Side-chain replacements in a nanobody against a bacterial mRNA interferase

A surface built largely from loops poses a mixed chemical problem. At this site on a bacterial mRNA interferase, aromatic rings and prolines lie beside charged side chains and exposed backbone, so a binder must cover nonpolar patches while compensating the polar groups it takes away from water.

The target sequence is: MKRGELWWASLPTPRGSEPGFRRPVVIVQSDMFTRSHIRTVIVAVVTTNVGLAEAPGNVMLTRGRNRLPKDSVINVSQVLTLDKSFLAGRVGHVSPRELAMLENGLRLVLAL

The starting nanobody (VHH) sequence is: QLQLQESGPGLVKPSETLSLTCTVSGGSIKSYYDSWGWIRQPPGKGLEWIGHIYHGGFTHYNPSLENRVTISVDTSKNQFSLKLSSVTAADTAVYYCARRSFDDKTERPSTYRGQGTLVTVSS

The predicted pose of the binder on its target:
Amino acid sequence: MKRGELWWASLPTPRGSEPGFRRPVVIVQSDMFTRSHIRTVIVAVVTTNVGLAEAPGNVMLTRGRNRLPKDSVINVSQVLTLDKSFLAGRVGHVSPRELAMLENGLRLVLAL
Amino acid sequence: QLQLQESGPGLVKPSETLSLTCTVSGGSIKSYYDSWGWIRQPPGKGLEWIGHIYHGGFTHYNPSLENRVTISVDTSKNQFSLKLSSVTAADTAVYYCARRSFDDKTERPSTYRGQGTLVTVSS
């Protein structure tokens, strides 16, 4: 698990009678923290609601080889802390340009 | 348009295995965004999730049934199936196949279910 990797997150429901669902996420946690004994990873949600690309700081991800099957948007305002076991499968990695845009978007949203 | 069609025997003897198939049309069983599963409704009772299967073969079963349930996928036929072993009269219900997904526009889970098929467990 490395910063900028795209993963399918398998999110269980709070109640065992309802099935969970999958959402794509991008790892935004630093590799130093991810390599530590911490059990969790910080991610931003990736959505197919591509209209959200217009929101300040969000990053458009075009579908393609070694990527998600649909055009998607990294939603920098939807940041989660997940147990590492919720990451079900690696999709790929954002490009260096997309990672820079994501970093700028996180700075914007967090006022850093 | 997505359609889900249940098929299988409507009568199963006690102690045998209930076996149902769901044929998916208007959508792909291989979708990364969806999971595929089974719900049942015993007579006079509410709906109960049995379980479902995600892309890659990961399954989640209702704990009350998990020792008797297998859900599997046949991607070549765009089908998924239910096997429920060691059935009793308590397993008599209407069985529905279903697709579970997350609707990114509404930020809500959604479920699309088929018409259902009655399975009776009787001698």

Every structure and every effect on binding here is computed, not measured. Numbering runs sequentially along each chain, without an antibody scheme. Each mutant is made from the best design so far, initially the starting nanobody.

The first mutant combines S35R in the binder's CDR1 with D104N and K105L in CDR3. S35 grazes target G20 and K105 grazes target N49, while D104 forms a salt bridge with target R23 and hydrogen bonds with T47 and T48. Would these replacements hurt the binder's grip? Yes, predicted binding is much weaker, and no reliable bound structure emerges. Losing the aspartate's charge is one plausible cause, but the three replacements cannot be judged separately.

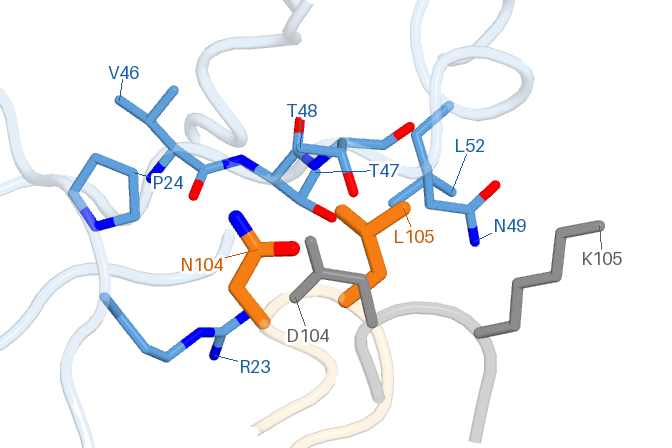
D104N and K105L are overlaid on the earlier design's pose near target R23, T47, T48 and N49, with old side chains gray, new ones orange and target residues blue. Throughout, dashed lines are the polar contacts of just the one model drawn; the description keeps to bonds found in a majority of the models.

Binder F102, in CDR3, rests against target F21 and R23. Would switching to F102Y improve the design? No, it is a predicted setback, and the binding arrangement becomes uncertain. Tyrosine adds only a hydroxyl, which may lack room or a hydrogen-bond partner here.

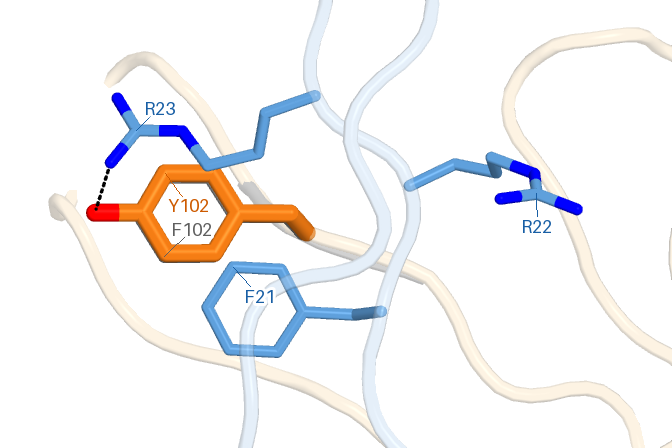
F102Y is shown with target F21, R22 and R23.

Farther along CDR3, E107 forms its own salt bridge with target R23. Might E107N be expected to bind more poorly? Yes, poorer binding is expected, with no dependable pose. Asparagine is shorter and neutral, so loss of the charge pair is the likely reason.

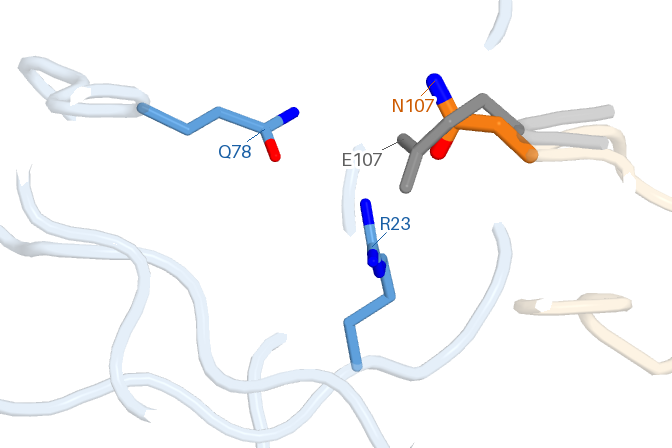
E107N is shown with target R23 and Q78.

Is K105P, at the CDR3 lysine that only brushes target N49, an upgrade? No, it is a large predicted downgrade, and the binder cannot be placed with confidence. So slight a contact does not explain the drop. Proline restricts the backbone and removes its amide hydrogen, which may distort the loop that carries D104.

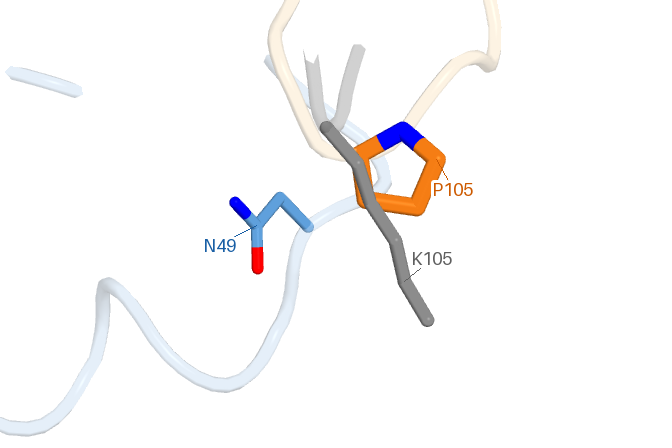
K105P is shown with target N49.

D104G removes the binder side chain that pairs with target R23 and hydrogen-bonds to T47 and T48. Is this binder better, worse or equivalent? It is predicted to be far worse, with no trustworthy complex. Glycine cannot supply those side-chain interactions and may also loosen CDR3.

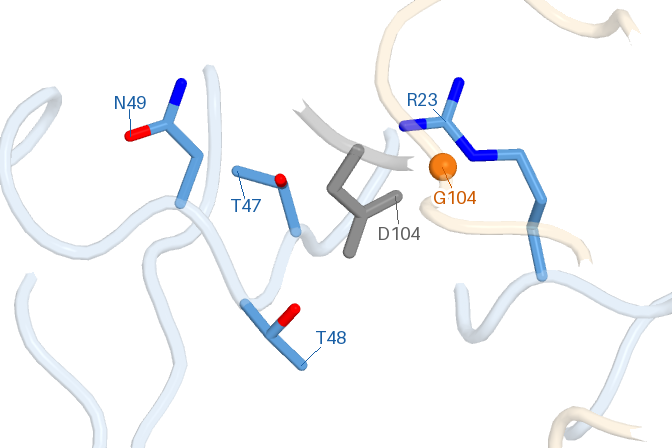
D104G is overlaid on the earlier design's pose beside target R23, T47, T48 and N49.

In CDR2, binder H60 lightly touches target G16, E18, P19 and G20. Would H60Y weaken the hold on the target? Yes, modelled binding falls sharply and the pose is unresolved. The larger, rigid ring may fit poorly beside this target loop.

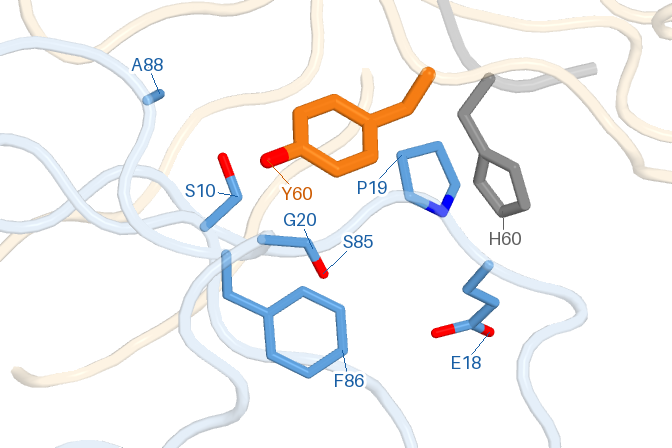
H60Y is shown with target S10, E18, P19, G20 and F86.

Would adopting D104E, which lengthens the binder's acidic side chain at target R23, T47 and T48, be an improvement? No, the prediction is a setback, though smaller than with glycine. There is no secure pose to inspect, but since the charge is retained, the carboxylate's exact reach probably matters too.

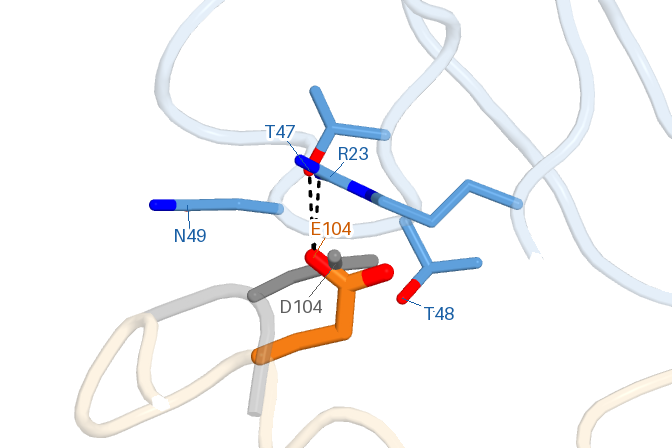
D104E is shown with target R23, T47, T48 and N49.

H60F changes the CDR2 histidine that skims target G16 and E18 through G20. Might this mutant bind less well? Yes, much poorer binding is expected, again without a reliable complex. Phenylalanine and tyrosine fare alike, which suggests that the trouble lies in their shared six-membered ring or the loss of histidine's ring nitrogens.

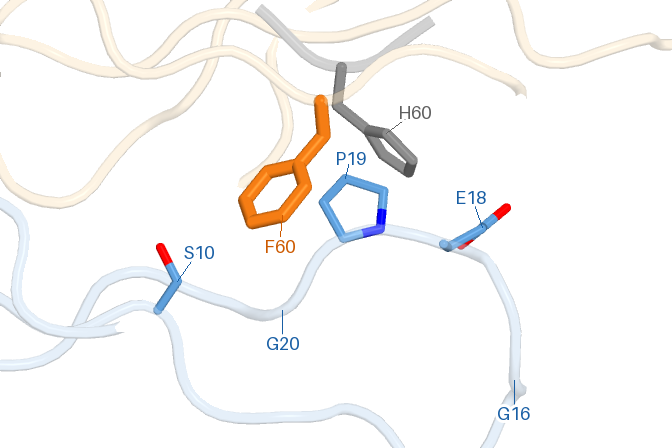
H60F is shown with target S10, G16, E18, P19 and G20.

Is S35V, at the CDR1 serine in marginal contact with target G20, an upgrade? Yes, it is a predicted upgrade and becomes the best design so far. V35 lies against target R22, and the backbone of binder Y32 gains a hydrogen bond to that arginine. The branched valine probably fills space beside the arginine's hydrocarbon stem and helps position it.

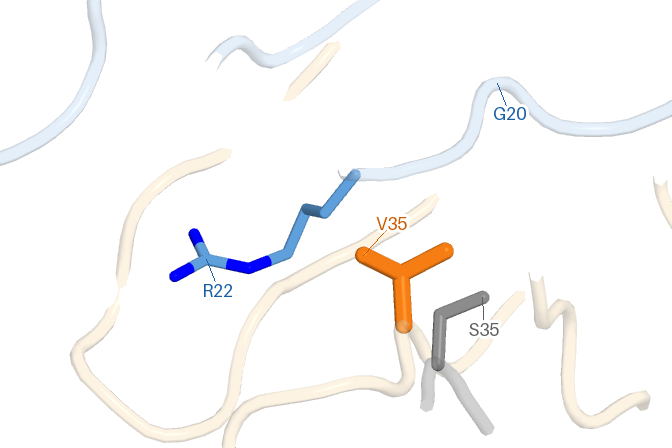
S35V is shown with target G20 and R22.

With V35 in place, binder H52 in CDR2 sits against target P19 and G20. Does H52N make a better, worse or equivalent binder? The prediction is a worse one. N52 keeps P19 but loses G20, suggesting that the histidine ring covers this loop better. New contacts from binder V35 to target F21 and from binder Y54 to target S10 apparently do not compensate.

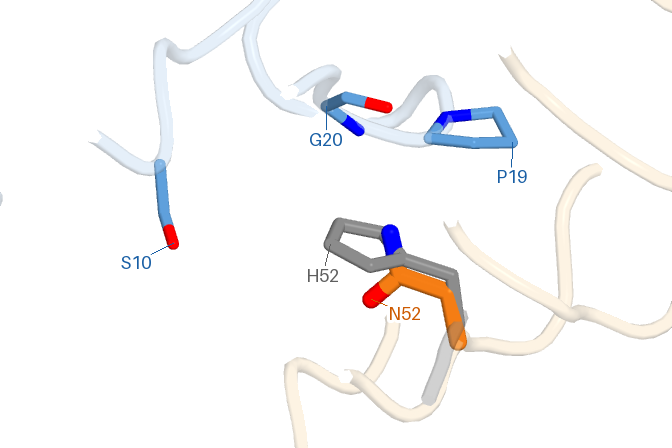
H52N is shown with target S10, P19 and G20.

Would E107A, which trims the CDR3 glutamate paired with target R23, hurt the grip? Yes, computed binding weakens. A107 has no lasting contact with the target, although binder D104 gains a hydrogen bond to target T47. Together with E107N, this points to the salt bridge as the glutamate's contribution.

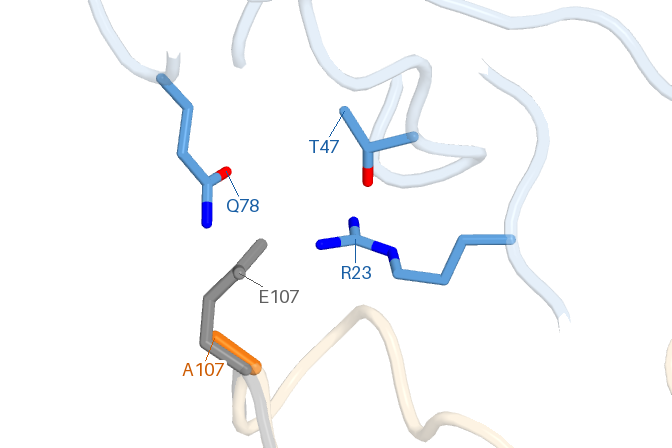
E107A is shown with target R23, T47 and Q78.

Binder R100, in CDR3, leans on target P19 and hydrogen-bonds to its backbone. Would moving to R100V improve the design? Yes, an improvement is predicted, and R100V is carried forward with S35V. Valine gives up the hydrogen bond but still touches P19. A compact nonpolar group may suit the proline ring better than a flexible, charged one that is costly to bury.

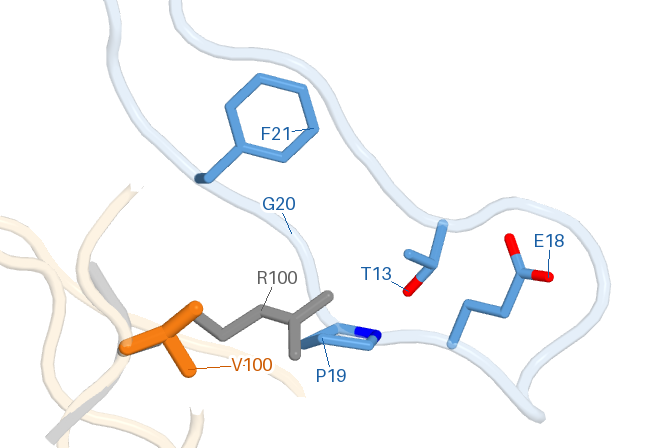
R100V is shown with target T13, E18, P19, G20 and F21.

V35A shrinks the CDR1 side chain resting on target R22. Might it bind more poorly? Yes, far poorer binding is expected, and no convincing pose remains. Alanine is probably too short to preserve the packing. Serine allows a pose in the starting design, however, so the size of this drop may also reflect alanine's lack of a hydroxyl or the presence of V100.

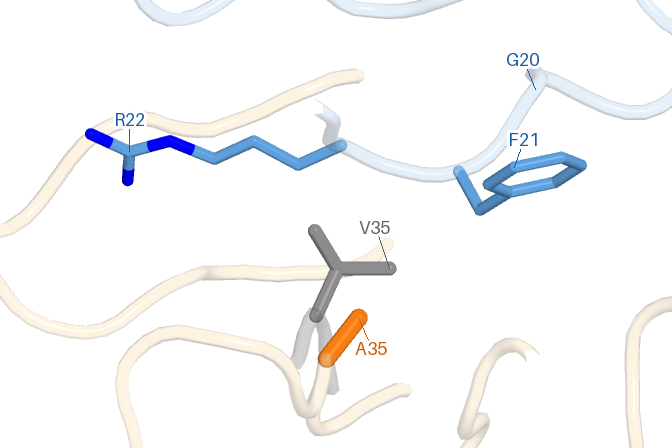
V35A is shown with target G20, F21 and R22.

Binder D104 now pairs with target R23, touches T47 and hydrogen-bonds to both the side chain and backbone of T48. Is D104H an upgrade? No, it is a large predicted downgrade. Histidine retains the T47 contact and the backbone bond but loses the salt bridge and the bond to the T48 side chain. The spot seems to need both aspartate's charge and its short reach.

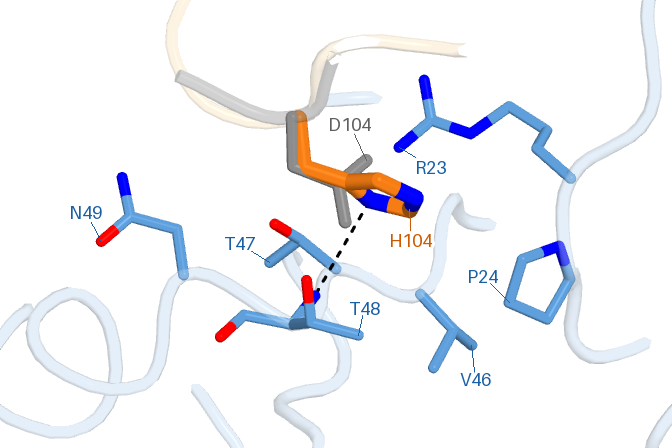
D104H is shown with target R23, P24, T47 and T48.

In the best design so far, binder H60 hydrogen-bonds to the side chain and backbone of target S10 and rests on P12. Is H60N better, worse or equivalent? It is modelled as worse. N60 keeps only the bond to the S10 side chain. The losses seem to outweigh new contacts from binder I39, V100 and P109 to target P19, F21 and T13, respectively.

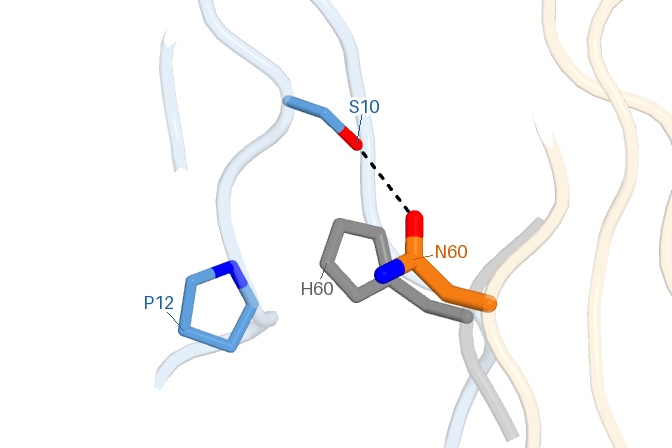
H60N is shown with target S10 and P12.

Another mutant combines Y32D in CDR1, H60R in CDR2 and R108K in CDR3. Y32 touches target W8 and P69 and bonds through its backbone to R22, H60 engages target S10 and P12, and R108 has no persistent target contact. Would this combination hurt the grip? No, predicted binding improves, and all three replacements are kept.

D32 preserves the tyrosine's contacts, and K108 still has no steady partner. R60 reaches target P14 and F86 and hydrogen-bonds to the backbone of S85. Binder W49 and H52 also gain contact with target P14, and binder N62 with target R15. A flexible arginine may reach where rigid rings cannot, but no mutant isolates it, so the gain belongs to the combination.

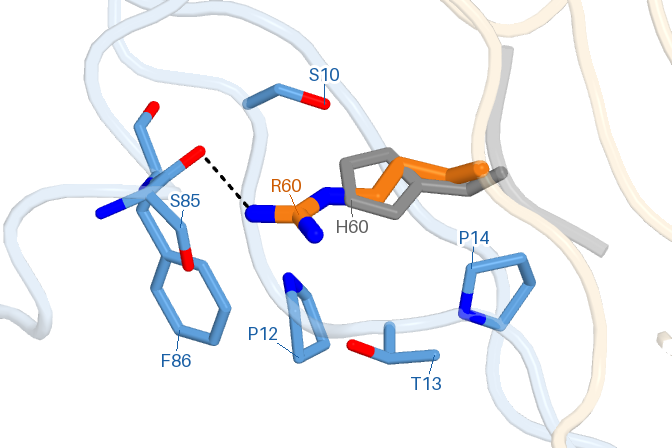
H60R is shown with target S10, P12, P14, S85 and F86.

Binder Y33, in CDR1, nestles among target W8, T48, P69 and K70. Would exchanging the best design so far for its Y33L mutant be an improvement? No, a large setback is predicted, with no well-defined complex. Leucine is hydrophobic, but it probably lacks the reach and flat face needed to span this patch.

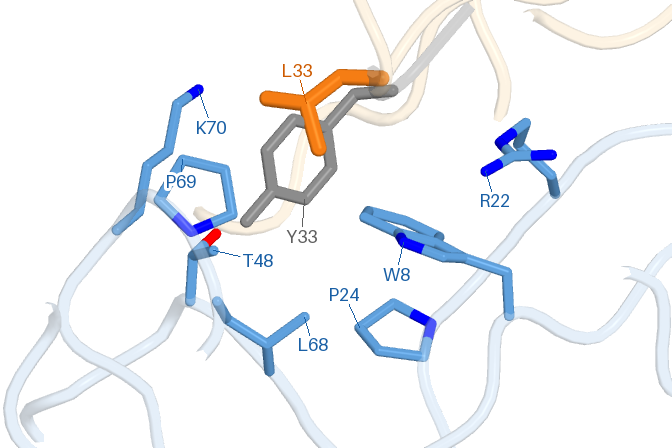
Y33L is overlaid on the earlier design's pose near target W8, T48, P69 and K70.

The best design overall carries Y32D, S35V, H60R, R100V and R108K. Its interface is modelled with confidence, and it is predicted to bind far better than the start.

Its sequence is: QLQLQESGPGLVKPSETLSLTCTVSGGSIKSDYDVWGWIRQPPGKGLEWIGHIYHGGFTRYNPSLENRVTISVDTSKNQFSLKLSSVTAADTAVYYCARVSFDDKTEKPSTYRGQGTLVTVSS

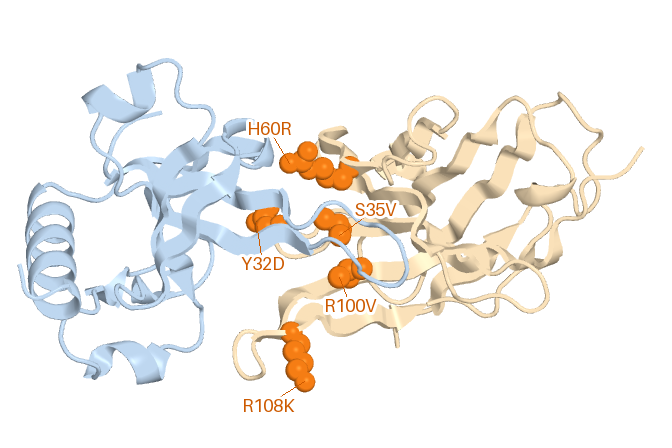
The whole final complex is shown with the target pale blue, the binder pale orange and the side chains that differ from the start as orange spheres.

The predictions favor a binder that meets target R23 with acidic side chains: aspartate at 104, which also engages target T47 and T48, and glutamate at 107. They favor aromatic rings at binder positions 33, 52 and 102, with tyrosine against target W8 and P69, histidine against P14 and G20, and phenylalanine against F21 and R23. Compact, nonpolar valines suit binder positions 35 and 100, beside target R22 and P19. Arginine at 60 is favored in the company of D32 and K108.

The predictions argue against neutralizing either acid, lengthening D104, shrinking V35 to alanine, trading away the rings of Y33 or H52, or adding a hydroxyl to F102. They also disfavor phenylalanine, tyrosine or asparagine at 60 and proline at 105, even though both positions make only glancing contact with the target in the starting design.